Nanobody edits against a bacterial DUF4160 protein

The target was a bacterial DUF4160 domain-containing protein, possibly a single domain of it.

Target sequence: MPTVLYISGWRLFFYSNEGSEPIHIHAQKADMECKFWILSEEVDIKEAFSFNLSTSGRKEIRKIIFKNFDLIVDSWNAYFNK

Starting nanobody, numbered sequentially like the target: QVQLVESGGGLVQAGGSLRLSCAASGSISSNNLMGWYRQAPGKQRELVAAILTRGSTAYADSVKGRFTISRDNAKNTVYLQMNSLKPGDTAVYYCNLVLFEPRSSYEYWGQGTQVTVSS

This is the structural model for those sequences.
């Protein structure tokens, strides 16, 4: 599970066995967990699932993902050789 | 095994500059992510800046425009140029390395270097 970034208490990471899935990012902070699909052409994201994700937590992680969008996409491509 | 050696920390007056360096040695994949995190007393370790082998960067809002991350891929060395330093930048700064490998990833941390900014 390579970590991409730790920011504001969030851990953003990939699972090593998900390289055949569409590009996405996992995030966790305390007991909150979530996964977002990355829509790179639209520069957008879509929530895949979440667990214990508060309203404020969702707003926070979405801002973090958008702010670091290019690095996340480039990290995915670097990790999975795409 | 990989080792990270940090240097360049110290005491500086507000408005001053410092340049941190972190050299990675050992078996290092060609695709990796290097960065700097900082931890002030009583706070969580937080991102300062990160840079991929391919040059994509991320910065914390609090340092954007003042700090610049760069790297020398031939030396596996990352640099942090810190300008316009403020007392709020006082922290232990840690180098971070993430090696991207198809079946595994490895994460390494430096020992930390103290940066103290006096007013």

Every structure and binding outcome here was computed rather than measured.

The first variant, E101F+S104Y, was inferior by the score to the starting design, which remained the incumbent. Both CDR3 residues had only grazed the target's Y79. With aromatic rings in their place, the nanobody could not be positioned reliably. The added bulk may have been hard to accommodate, but neither edit was tested alone.

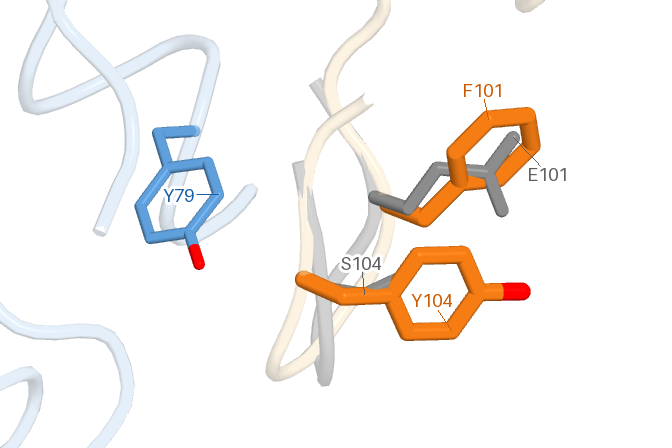
E101F+S104Y beside target Y79, with old side chains in gray, new ones in orange and target residues in blue. Throughout, dashed lines are the polar contacts of just the one model drawn; some don't hold up in repeat predictions, and the text doesn't count them.

P102R, also in CDR3, had a strongly negative predicted effect. The proline had made only marginal contact with target S16 and Y79, and the arginine left the docking uncertain. Since proline restricts the backbone, its value may have lain in shaping the loop.

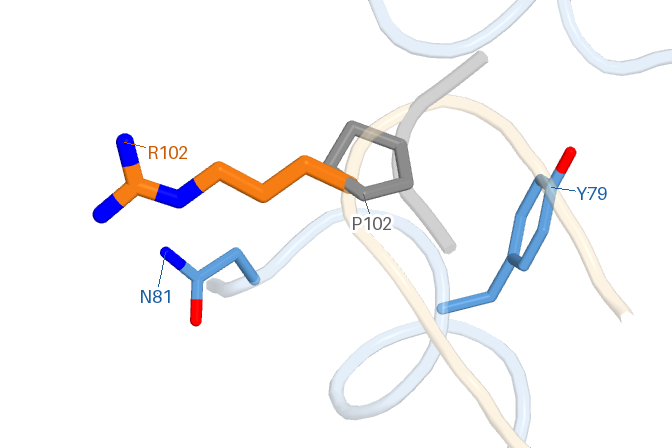
P102R with target Y79 and N81.

A50D+E107Y was far inferior by the score, and no dependable complex emerged. A50 in CDR2 had lain near the target's hydrophobic L5 and L71, an awkward place for a charge. E107 in CDR3 had rested against target Y6 and hydrogen-bonded to it. Either adding the one carboxylate or removing the other could have been costly.

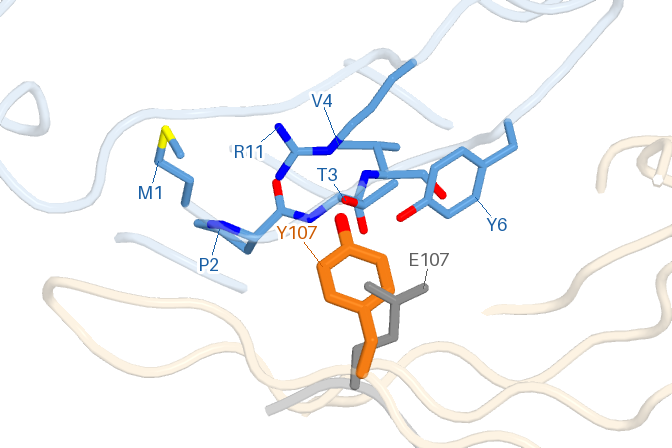
E107Y laid onto the earlier design's pose, with target residues including P2, T3 and Y6.

With L52F in CDR2, the score was essentially unchanged. The leucine had lain against target helix residues D74 and S75, and the ring also reached A78. Other contacts shifted: binder S56, for example, gained packing with target D70 but lost it with D74. Extra reach brought no net benefit, and leucine stayed.

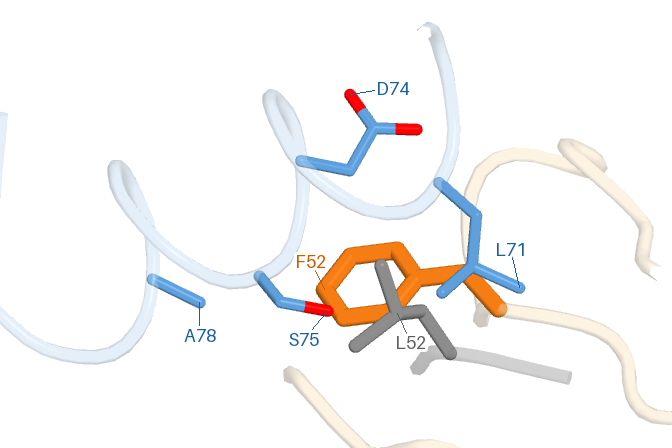
L52F with target L71, D74, S75 and A78.

The predicted effect of F100R in CDR3 was strongly negative. The phenylalanine had nestled among target P2, S75, A78 and Y79, linking the N-terminus to a helix. With arginine, the binding arrangement became uncertain, plausibly because a flexible, charged side chain suited this largely nonpolar patch poorly.

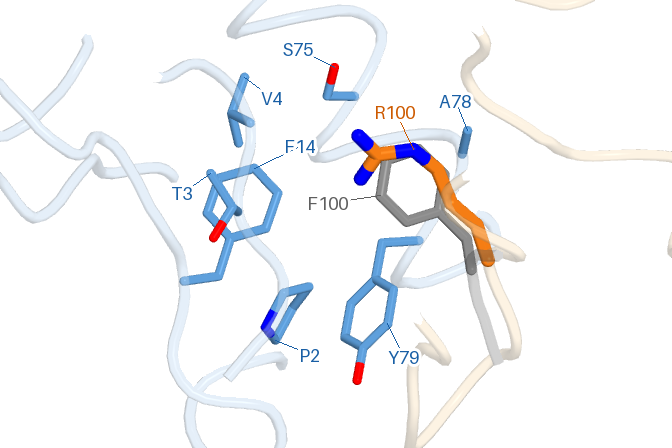
F100R with target residues including P2, S75, A78 and Y79.

S105T in CDR3 made no appreciable difference to the score and was not kept. The serine had touched target P2, whereas threonine made no consistent contact, suggesting that this interaction contributed little.

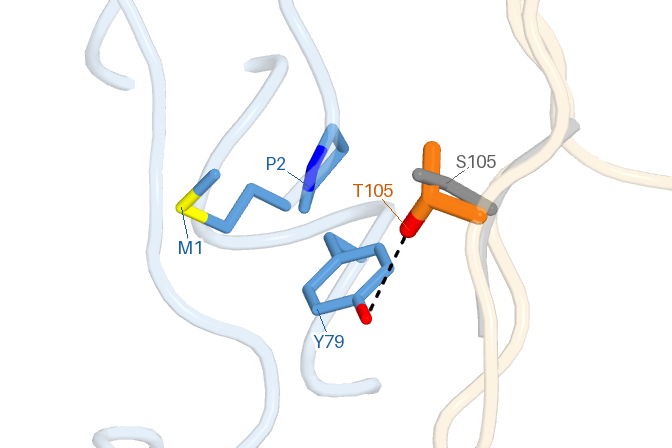
S105T with target M1, P2 and Y79.

F100A proved far inferior by the score. Alanine removed the CDR3 ring that had met target P2, S75, A78 and Y79, and the model no longer settled on a trustworthy complex. No charge was introduced this time, so the ring itself appeared to matter.

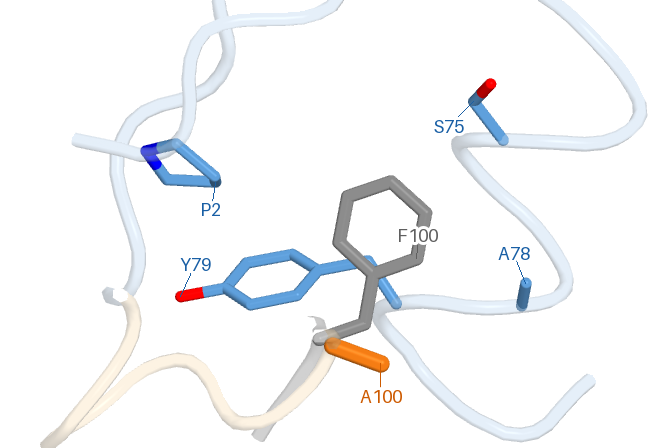
F100A laid onto the earlier design's pose, with target P2, S75, A78 and Y79.

For R54Y in CDR2, the predicted effect was neutral. Arginine had only brushed target N77, and tyrosine found no lasting partner. Binder L47 gained a backbone hydrogen bond with target Y6, while binder L52 lost contact with target S75. The incumbent stood.

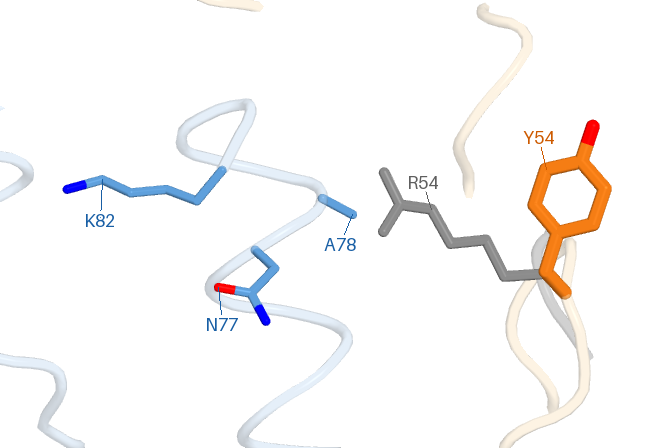
R54Y with target N77, A78 and K82.

V98I in CDR3 was superior by the score and became the incumbent. Valine had hardly reached target P2 and T3, but isoleucine, one carbon larger, made proper contact with T3. Binder L52 and R54 also gained contact with target L71 and A78 respectively, while binder S105 lost target P2. The extra carbon probably filled a small gap.

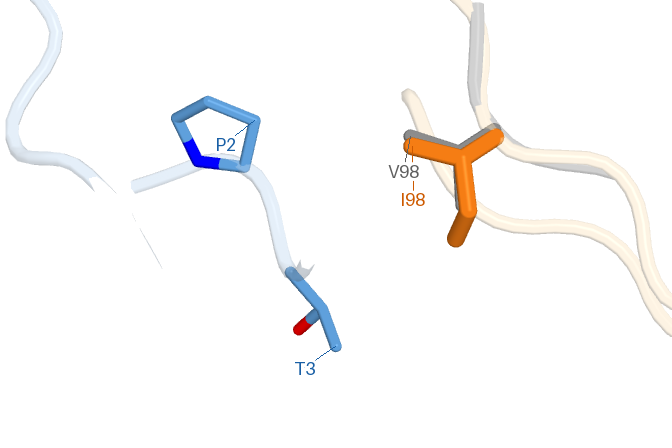
V98I with target P2 and T3.

S56T in CDR2 had a positive predicted effect and joined I98 in the incumbent. Serine had touched target L71 and D74 and hydrogen-bonded to D74. Threonine kept all of this and also met D70, so it seemed to add packing without sacrificing the hydroxyl. Binder R54 shifted from target A78 to D74, and binder S105 regained target P2.

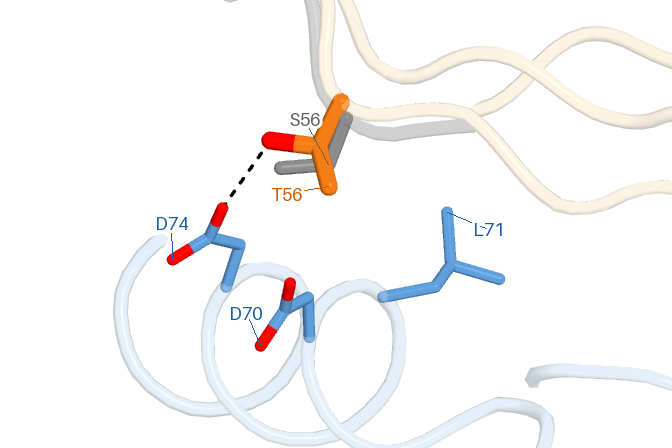
S56T with target D70, L71 and D74.

By the score, A58N in CDR2 was far inferior to the incumbent. The alanine had sat against target L71, and asparagine left the nanobody without a reliable placement. A larger, polar group probably fitted badly against that leucine.

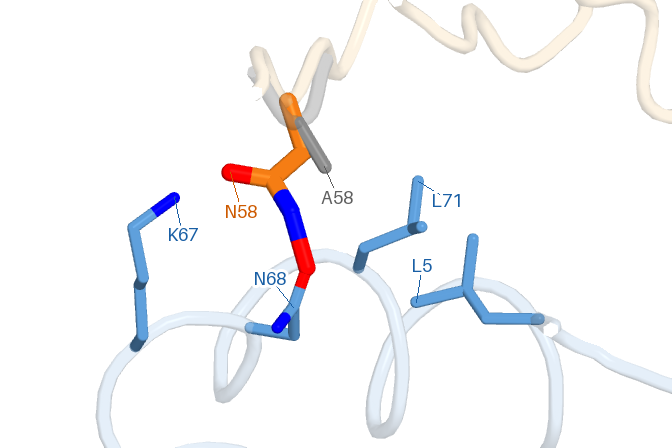
A58N with target L5, K67, N68 and L71.

R54S+R103K left the score about level and was not carried forward. In CDR2, serine retained only a trace of arginine's contact with target D74. In CDR3, lysine skimmed target S16 and Y79 just as arginine had. Neither arginine appeared essential.

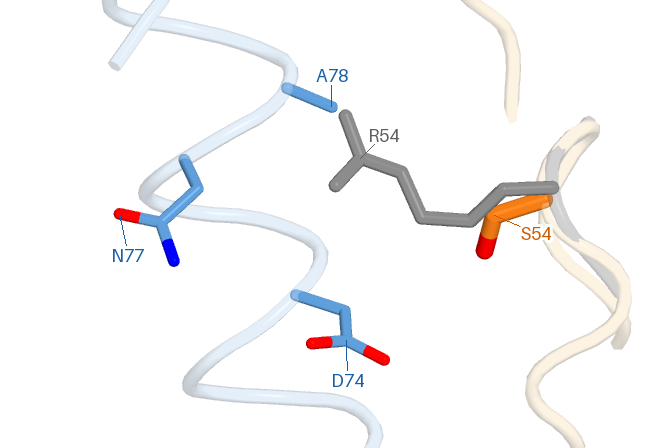
R54S with target D74, N77 and A78.

The predicted effect of N31G in CDR1 was negative. Asparagine had leaned on target A78, and glycine, lacking a side chain, held no stable contact. The lost packing, or a more flexible loop, could explain the decline.

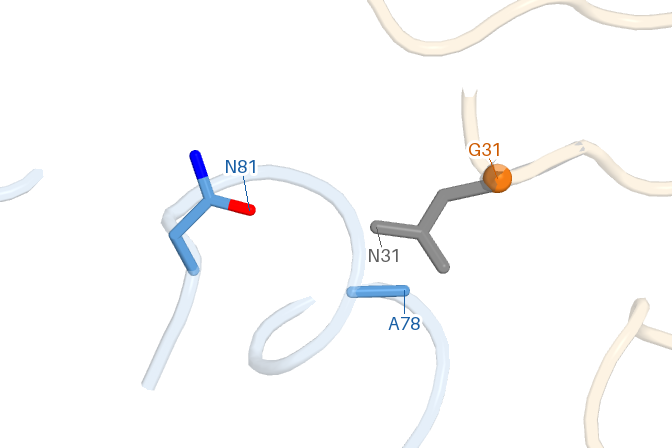
N31G with target A78 and N81.

A58F came out far inferior by the score. Replacing the CDR2 methyl group that touched target L71 with a ring made the docking unreliable. Because polar asparagine and nonpolar phenylalanine both fared badly, limited space was the likeliest shared cause.

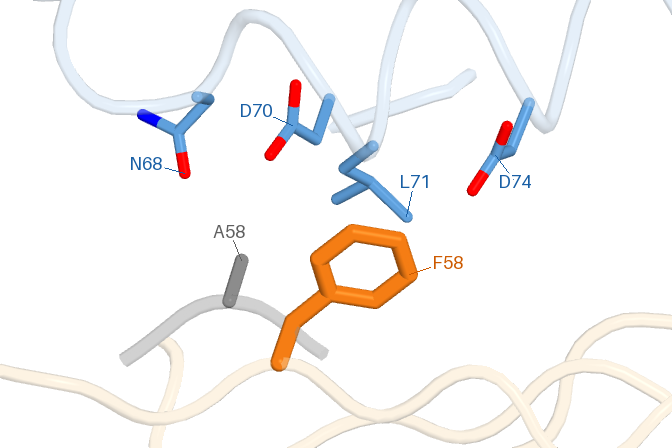
A58F with target N68, D70, L71 and D74.

R54Y+F100Q had a strongly negative predicted effect. Binder R54 had contacted target D74, and F100 had contacted S75, A78 and Y79, but the variant gave no credible complex. R54Y had been neutral in an earlier background, so suspicion fell on losing the ring at 100, though this pair could not establish that.

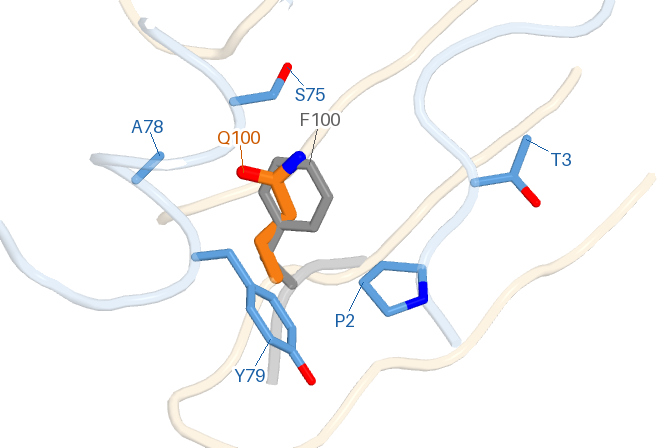
F100Q with target P2, T3, S75, A78 and Y79.

T56V+I98A was also far inferior by the score, and its placement was uncertain. Valine removed the CDR2 hydroxyl that had bonded to target D74, while alanine shortened a CDR3 side chain that by then only grazed target T3. This variant alone could not separate the two effects.

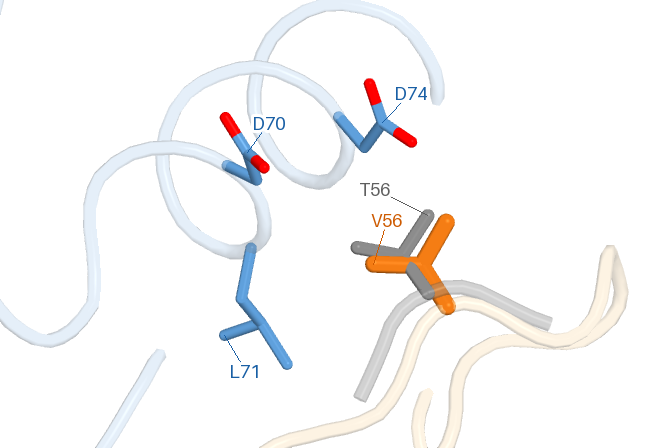
T56V, from the double edit, with target D70, L71 and D74.

For T56V alone, the predicted effect was strongly negative. Valine still touched target D70 and L71, but both the packing and the hydrogen bond with D74 disappeared, and binder A58 lost target L71. Valine resembles threonine in shape, with a methyl in place of the hydroxyl, so the comparison pointed to that hydrogen bond as important.

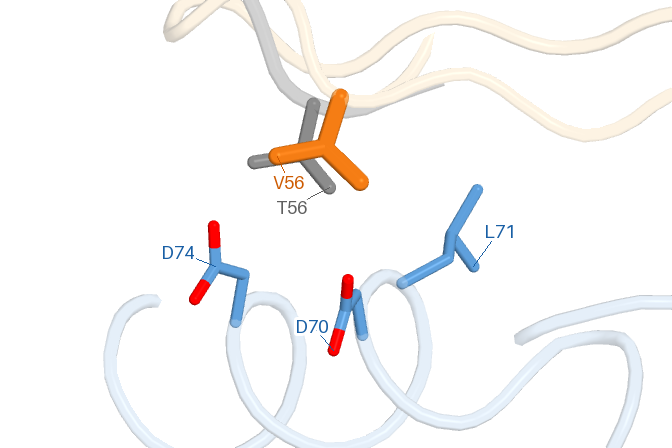
T56V with target D70, L71 and D74.

R54K+F100Y was superior by the score and replaced the incumbent. In CDR2, lysine kept arginine's contact with target D74 and added a salt bridge to it. In CDR3, tyrosine preserved the ring's contacts with target S75, A78 and Y79, also reached P2, and hydrogen-bonded to the backbone of T3. Binder N31 gained a hydrogen bond to the backbone of target A78. Both edits made chemical sense, but their contributions were not separated.

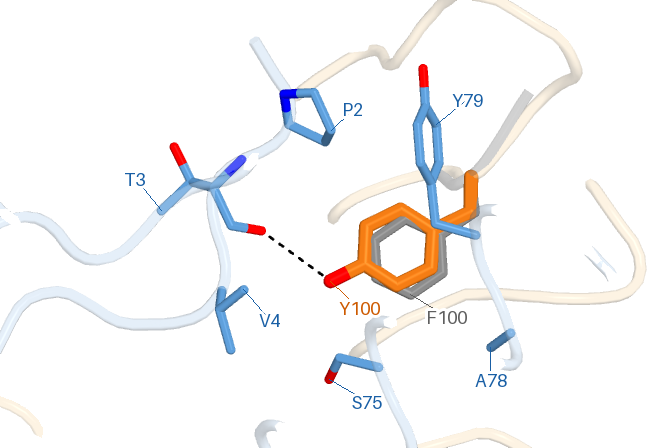
F100Y with target P2, T3, V4, S75, A78 and Y79.

The best design overall carried R54K+S56T+V98I+F100Y. It was far superior to the start by the score, and its interface was predicted with confidence.

Final sequence: QVQLVESGGGLVQAGGSLRLSCAASGSISSNNLMGWYRQAPGKQRELVAAILTKGTTAYADSVKGRFTISRDNAKNTVYLQMNSLKPGDTAVYYCNLILYEPRSSYEYWGQGTQVTVSS

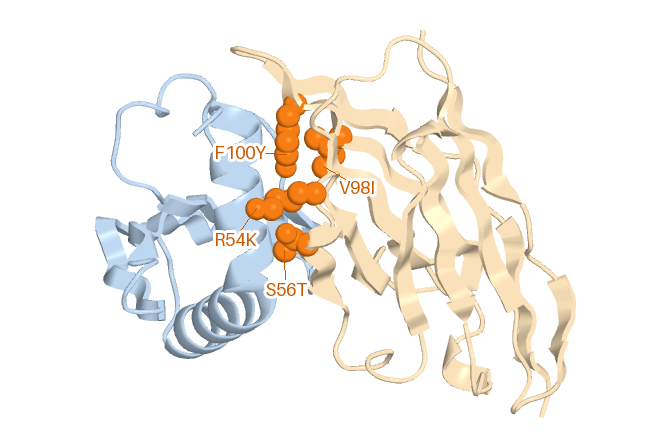
The final complex, with the target in pale blue, the binder in pale orange and side chains that differ from the start as orange spheres.

The predictions favored a binder that covered both the target's N-terminal strand and its helical face from K67 to Y79. Along the strand, binder L33 met target V4, L47 met L5 and I7, and Y37, E107 and W109 gathered around Y6. On the helical face, binder D61 formed a salt bridge with target K67. These contacts were present at both start and finish, though none was tested by a single edit.

The clearest predicted preferences were for an aromatic ring at binder 100, between target P2 and the helix; a hydroxyl at 56 to bond with target D74, best supplied by threonine; and a small residue at 58 against target L71. Isoleucine was favored over valine at 98, beside target T3, and lysine at 54 was favored together with tyrosine at 100. The predictions argued against removing the ring at 100 or the hydroxyl at 56, enlarging A58, trimming N31 to glycine, or replacing P102 with arginine. What they rewarded were conservative edits that kept the key chemistry and added a little packing or a polar interaction.